# Designing a minibinder against IutB

The target is the ferric aerobactin reductase IutB from Vibrio vulnificus.

Target sequence: MSGHSFFEHLFEHSQHVTPYLHGAIKPRPERCAEHGFIHIEHASSDHIRALYESLKLAHPEAGAAYWLTRTWTLLCWQPLYVAFIAIYSCQGLPKLSSMGQHVQPRFVSGYQFDDDEYRQGSEQELIAHAGKELCALFDYFRQEMSLWTRIRPGFTQHLFADGVFGCLVKLSQFYPTLSGDYFLEQARLWLAACQLPEKLIQSLRYDETSRQLSLVRTSCCLVYKCQGRELCRDCPRHPDNKRE

Starting binder: SRLKELEAKLEALQKKMGFSLFGDDPELFGEAESEPMKEHRRKNRKLYEAFERTKKAYIEEVAKEERERQ

Predicted structure:
Amino acid sequence: MSGHSFFEHLFEHSQHVTPYLHGAIKPRPERCAEHGFIHIEHASSDHIRALYESLKLAHPEAGAAYWLTRTWTLLCWQPLYVAFIAIYSCQGLPKLSSMGQHVQPRFVSGYQFDDDEYRQGSEQELIAHAGKELCALFDYFRQEMSLWTRIRPGFTQHLFADGVFGCLVKLSQFYPTLSGDYFLEQARLWLAACQLPEKLIQSLRYDETSRQLSLVRTSCCLVYKCQGRELCRDCPRHPDNKRE
Amino acid sequence: SRLKELEAKLEALQKKMGFSLFGDDPELFGEAESEPMKEHRRKNRKLYEAFERTKKAYIEEVAKEERERQ
């Protein structure tokens, strides 16, 4: 499959997920030309801080833990979604670490790649490469955020695992004919690829009766701290998720 | 067989839906929606409902065949 055809499929499938997930192939702007553009080759700390401050302005009642967690989640959601769409729907992988993203108040929406280069391979090979690239990109986000706030690797490690597993749960909902063993093996591949502790697989459960993979996150998303919002279904604090 | 019929129907619906279920994430996208997002959700609701009915039937058929094997 040519790079042009691969990216046409990727962008089409992304739009089926949500209009917010729109992609393009476009030369990245020169470093001092673009407001609200984040790329691993740029200094993006001010753009990320502006996102955080916009969340604080919109949700002053929610507190700093929410603003921080939400900022991180918004930076990571497009790379994670694109990785899963590319691998499982398009059987390929773009250069995830080189993904440019567009930031707006309270959200991150729109992504781009500099060229049409992509990787082919087995599902396992693509996962291994994706994990390596996501590690590089997410470590860049953490380093840029660390210039203006305390953000620890353990905190981001748990949110990373929760993000990957959230995508796996969604994937399993589309493929009920695939076994629980398949999804648990996928989880192990992703943990290894992302250099995340094996023990985090304990966050996942597979119910043979309902044929459902489910997640209890290691960290609460804290969305419930916003006025009018409830605990997430996968939150460790949710009454249905308490362990005995 | 009934199981193979349900699998084929699931595959057909999966091709139409793509990964649209990933977009049904109120924690990520919030409750306020643009008009394009409302339209996207409306178009996918019918496919999602058909998929959920077929998935439920598939799961029930698997359970039925497992009981008969035992």

All structures and binding effects described here are computed predictions, not measurements.

## Mutant 1

The binder's Asp25 bonds with target Tyr81 and Lys170, its Tyr58 rests on target Thr177 and Arg211, and its Val62 grazes that arginine. Does D25E+Y58T+V62W leave binding unchanged?

No, predicted binding falls sharply, so the starting design remains the baseline. Trp62 takes up the contacts Thr58 drops, but Glu25 loses the Tyr81 hydrogen bond, perhaps because it is too long. No single substitution can be blamed.

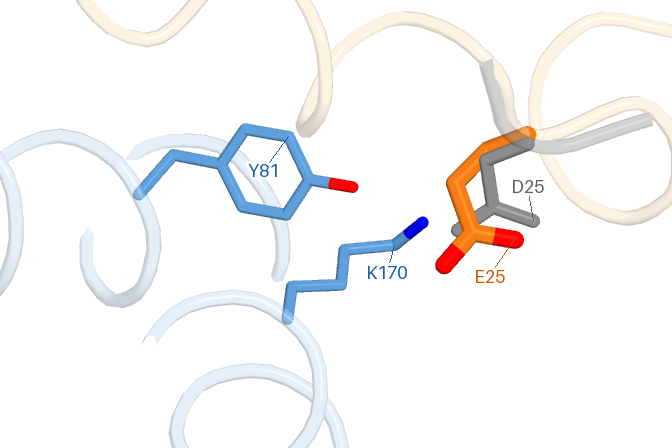
D25E beside target Tyr81 and Lys170, with the old side chain gray, the new one orange and target residues blue. Throughout, dashed lines are the polar contacts of just the one model drawn; the text counts only contacts that most of the models share.

## Mutant 2

The binder's loop residue Ala32 only brushes target Tyr20. Is A32M worth synthesizing for tighter binding?

Likely yes: predicted binding improves, making this the baseline. Met32 lies against target Tyr20 and Phe107 and adds a backbone hydrogen bond to the tyrosine. Its longer nonpolar side chain probably covers aromatic surface that alanine cannot reach.

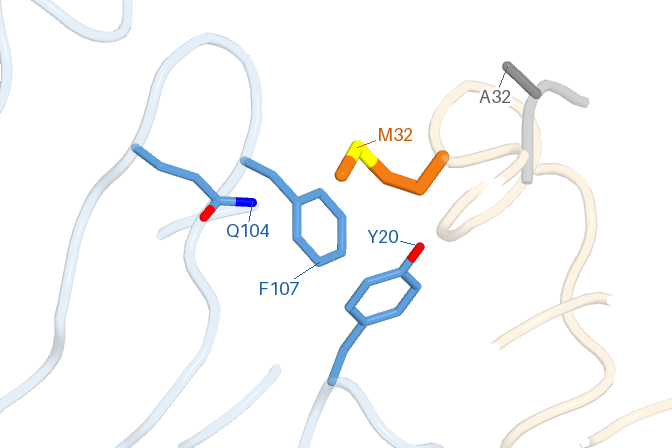
A32M near target Tyr20 and Phe107, with the old binder overlaid on the new pose.

## Mutant 3

In binder helix 4, His40 hydrogen-bonds to the target backbone at His16 and Val17 and touches His16, Thr18 and Pro19. Would H40W hurt the binder's grip?

Yes, the predicted grip weakens slightly. Trp40 covers target Val17 through Pro19 but makes neither hydrogen bond here, which may explain the cost.

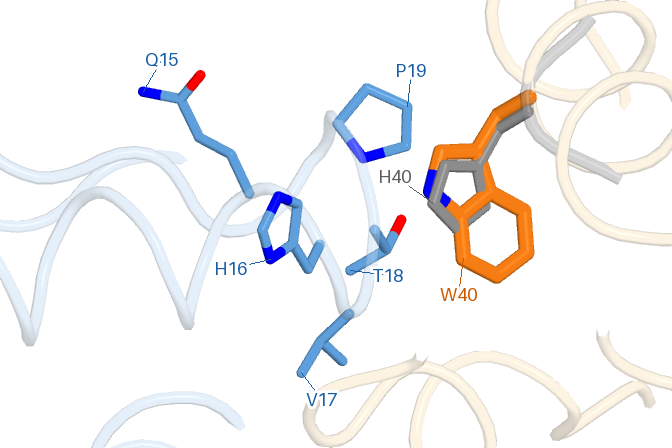
H40W beside target Gln15 through Pro19.

## Mutant 4

The binder's Leu28 sits against target Trp77 and Tyr81, while its Leu21, Pro36 and Ile59 meet target Phe174, Pro19 and Ser210/Arg211, respectively. Does L21I+L28W+P36Y+I59L bind more tightly or more loosely than the baseline?

Far more loosely, the prediction says. Trp28 leaves the two aromatic rings for target Arg70, Thr73 and Leu74, suggesting it is too bulky. The other substitutions keep most of their partners but may contribute.

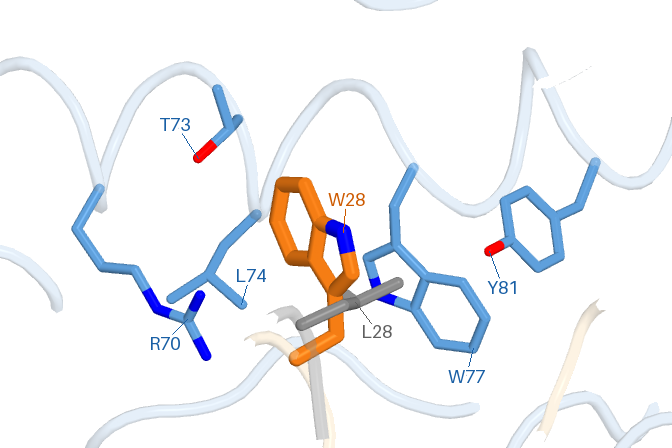
L28W among target Arg70, Thr73, Leu74, Trp77 and Tyr81.

## Mutant 5

The binder's Met32 and Ser34 engage target Tyr20; its Ser20 grazes target His16 and Val17, to which its His40 bonds. Relative to the baseline, is S20A+M32Q+S34D+H40W tighter or looser?

Neither; predicted affinity is about the same. Gln32 keeps methionine's contacts, Asp34 adds packing against Tyr20, and Trp40 now retains both backbone hydrogen bonds. These preserved interactions plausibly explain the tie.

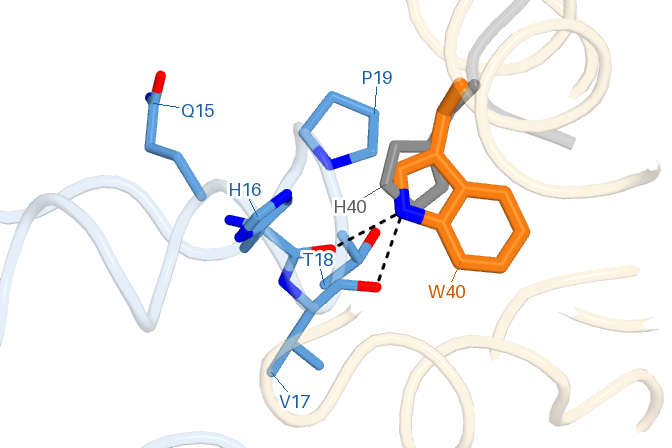
H40W with target His16, Val17, Thr18 and Pro19.

## Mutant 6

The binder's Phe19 nestles among target Ile85, Tyr88, Ser89, Leu171, Phe174 and Tyr175. Its Glu7 skims target Thr177, and its His40 bonds to target His16 and Val17. How does E7I+F19V+H40K affect affinity?

Predicted affinity drops steeply. Val19 reaches only target His13, Ser89 and Phe174, and Lys40 bonds to target Gln15 instead. Valine probably underfills the hydrophobic pocket, though its effect is not isolated.

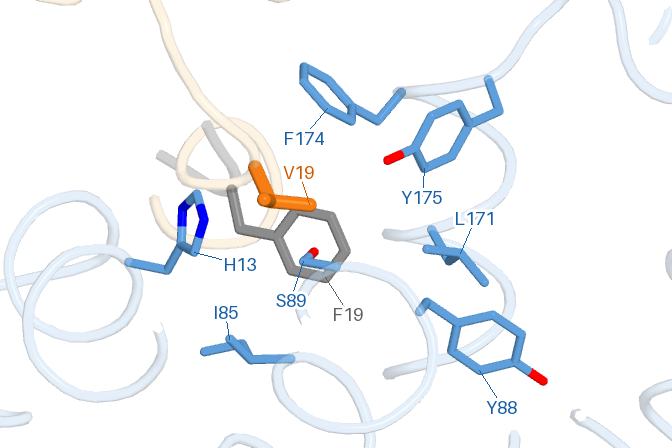
F19V among target residues including Ile85, Tyr88, Leu171 and Phe174.

## Mutant 7

In binder helix 1, Gln14 hydrogen-bonds to the backbone of target Phe174 and leans on Tyr175. Does Q14E leave binding unchanged?

No, computed binding is far weaker. The binder shifts, leaving Glu14 only glancing contact with target His16. Glutamate resembles glutamine in size but cannot donate a hydrogen bond to a backbone carbonyl, so an anchor is probably lost.

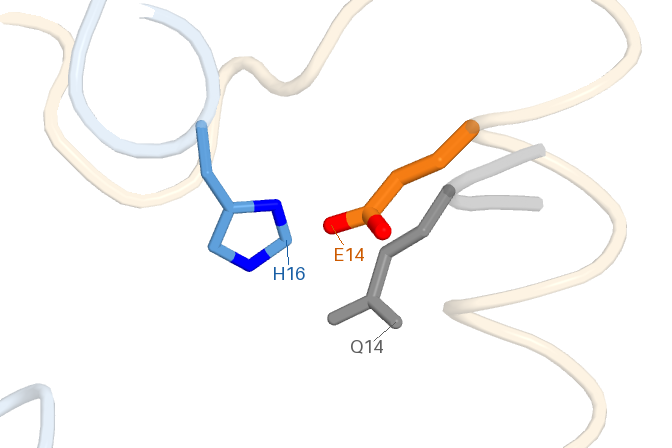
Q14E near target His16, with the old binder overlaid on the new pose.

## Mutant 8

The binder's Glu31 bonds with target His59, Tyr66 and Arg70, its Ser34 bonds with target Tyr20, and its Tyr48 has no lasting target contact. Is E31D+S34D+Y48F worth making for tighter binding?

Likely yes; predicted binding rises, and all three join the baseline. Asp31 switches to a salt bridge with target Arg229, Asp34 keeps its hydrogen bond and adds packing against Tyr20, and Phe48 stays off the interface. Either loop aspartate could be responsible.

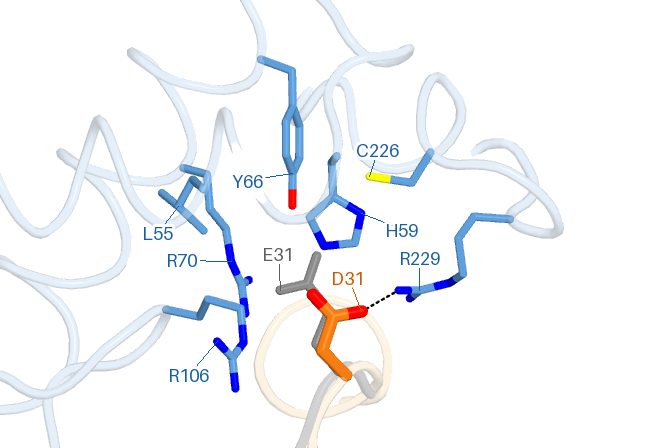
E31D among target His59, Tyr66, Arg70 and Arg229.

## Mutant 9

In binder helix 2, Phe22 occupies a pocket including target Tyr81, Phe84, Cys167 and Lys170. Would F22Y hurt the grip?

No, binding is expected to hold steady, and the baseline stays. Tyr22 moves onto target Gln173 and Phe174, and binder Phe19 loses contacts. New backbone hydrogen bonds to target His13 and His16 may compensate.

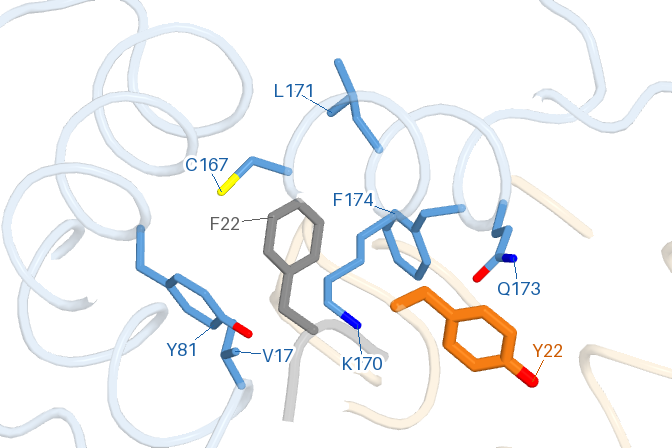
F22Y with target Tyr81, Lys170, Gln173 and Phe174.

## Mutant 10

The binder's Met17 touches target Phe174, its Ser20 skims target His16 and Val17, its Leu28 meets target Trp77 and Tyr81, and its Asp31 pairs with target Arg229. Does M17L+S20F+L28Y+D31T bind more tightly or more loosely?

Slightly more loosely, by prediction. Leu17 and Tyr28 keep their partners, and Phe20 reaches target Tyr81, Ile85 and Cys167. Losing the salt bridge at Thr31 and several contacts of binder Phe19 may outweigh that gain.

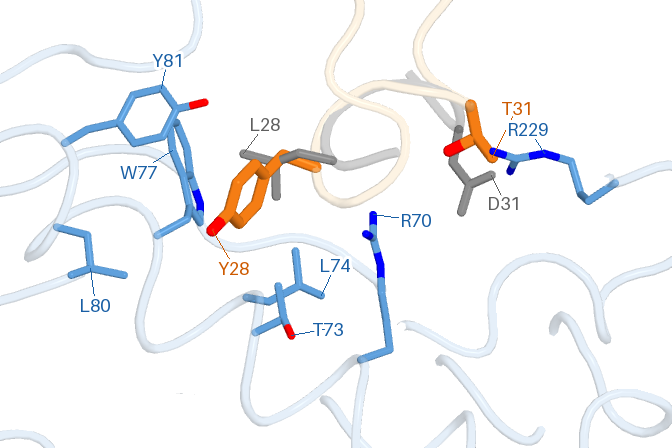
L28Y+D31T near target Thr73, Trp77, Tyr81 and Arg229.

## Mutant 11

The binder's Ser20 hardly reaches target His16 and Val17, while its Met32 covers target Tyr20 and Phe107. Is S20A+M32L tighter or looser than the baseline?

Neither; modelled affinity roughly matches, and the baseline stands. Both positions keep their contacts, suggesting that leucine can replace methionine on this aromatic surface.

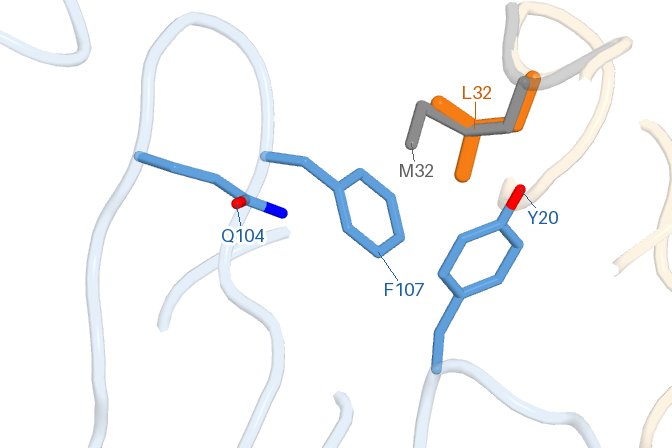
M32L beside target Tyr20, Gln104 and Phe107.

## Mutant 12

The binder's Leu21 rests on target Gln173 and Phe174, and its His40 bonds to target His16 and Val17. What does L21I+H40W do to affinity?

Predicted affinity increases, and the pair enters the baseline. Ile21 keeps the same partners, and Trp40 holds both backbone hydrogen bonds. The contacts do not explain the gain; since H40W alone is slightly unfavorable on an earlier baseline, context seems to matter.

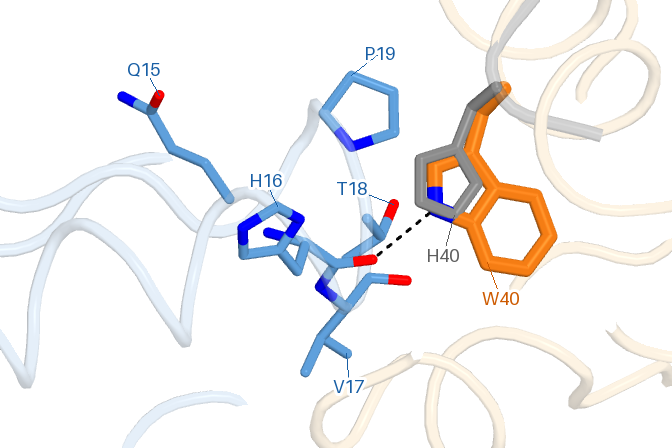
H40W alongside target His16 through Pro19.

## Mutant 13

The binder's Leu28 meets target Trp77 and Tyr81, and its Met32 meets target Tyr20 and Phe107. Its Ser20 and Glu33 make little or no contact. Does S20A+L28I+M32L+E33N leave binding unchanged?

No, predicted binding edges up, and all four are carried forward. Ile28 additionally reaches target Phe107, while the other three gain no contacts. With S20A+M32L neutral earlier, isoleucine's different branching is a plausible cause, though E33N cannot be excluded.

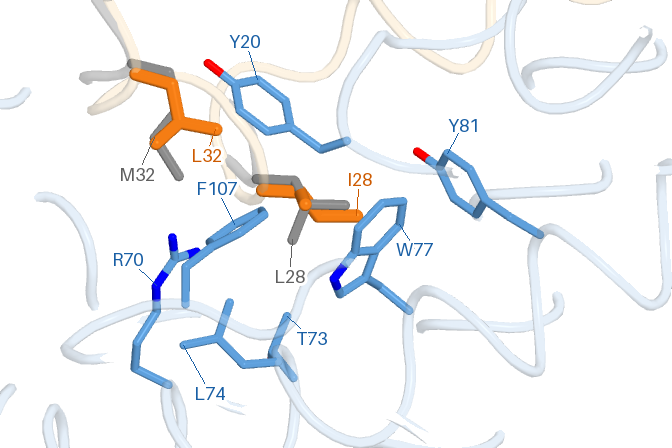
L28I+M32L among target Tyr20, Trp77, Tyr81 and Phe107.

## Mutant 14

The binder's Gln14 still bonds to the backbone of target Phe174. Is Q14R worth synthesizing for tighter binding?

No, it is predicted to bind worse. Arg14 keeps that bond, but binder Leu10 and Phe19 lose target Pro176 and Tyr175, respectively. Donating a hydrogen bond seems insufficient; the longer, charged side chain may disturb its neighbors.

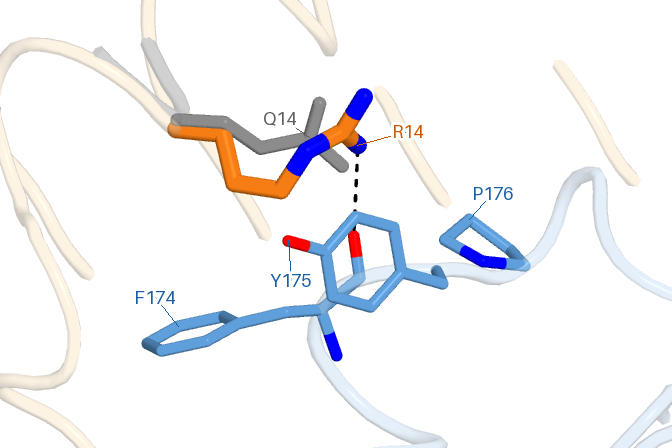
Q14R beside target Phe174, Tyr175 and Pro176.

## Mutant 15

The binder's Phe22 fills its pocket, its Pro26 backbone bonds to target Arg229, and its Glu27 forms a salt bridge with target Arg217. Would F22V+P26D+E27F hurt the grip?

Yes, predicted binding weakens. Val22 leaves the pocket, Asp26 loses the backbone bond, and Phe27 touches Arg217 without pairing charges. Any of these losses could matter.

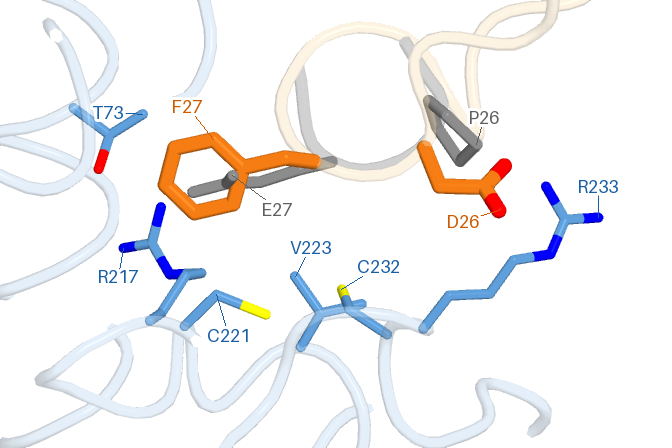
P26D+E27F near target Thr73, Arg217, Cys221 and Arg233.

## Mutant 16

The binder's Phe22 contacts target Tyr81, Phe84, Cys167 and Lys170, and its Trp40 bonds to target His16 and Val17. Does F22L+W40Y bind more tightly or more loosely?

More loosely, as computed. Leu22 misses Phe84 and Cys167, Tyr40 loses both hydrogen bonds, and binder Asp25 loses its Lys170 salt bridge. Poorer packing and lost polar interactions may both contribute.

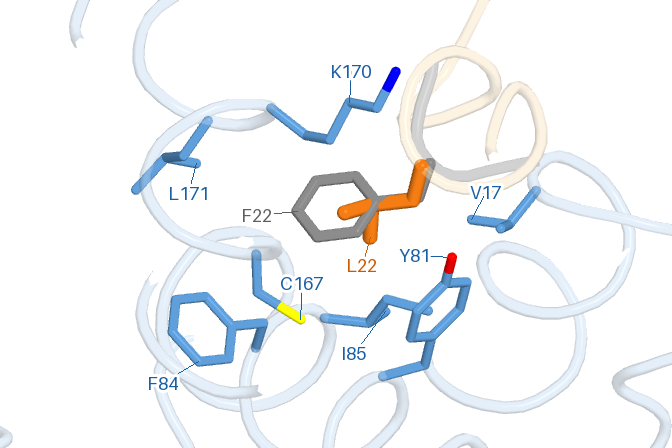
F22L among target Val17, Tyr81, Phe84, Cys167 and Lys170.

## What IutB wants from a binder

Mutant 13 is the best overall, with predicted binding far better than the start's. It carries S20A+L21I+L28I+E31D+A32L+E33N+S34D+H40W+Y48F.

Final binder: SRLKELEAKLEALQKKMGFAIFGDDPEIFGDLNDEPMKEWRRKNRKLFEAFERTKKAYIEEVAKEERERQ

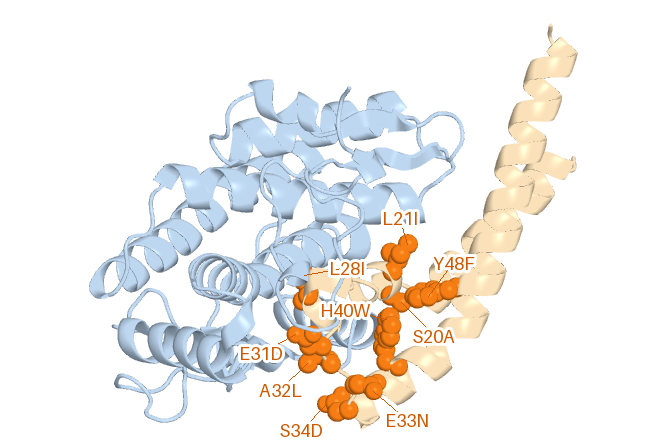
The final complex, with the target pale blue, the binder pale orange and side chains that differ from the start as orange spheres.

The predictions favor hydrophobic packing in two regions. Binder Phe19 and Phe22 fill pockets between target Tyr81 and Phe174, with tyrosine tolerated at position 22. Binder Ile28, the unvaried Phe29 and a methionine or leucine at position 32 cover target Tyr20, Trp77 and Phe107.

They also favor well-placed polar groups on the binder: neutral Gln14 against the target's Phe174 backbone, and aspartates at 25, 31 and 34 facing target Lys170, Arg229 and Tyr20. Binder position 40 suits histidine or, depending on context, tryptophan, each offering a ring NH to the target backbone.

The clearest predicted liability is a charge at binder position 14. Combined substitutions also argue, less firmly, against shrinking 19 or 22, placing large rings at 28, lengthening Asp25, or putting lysine or tyrosine at 40.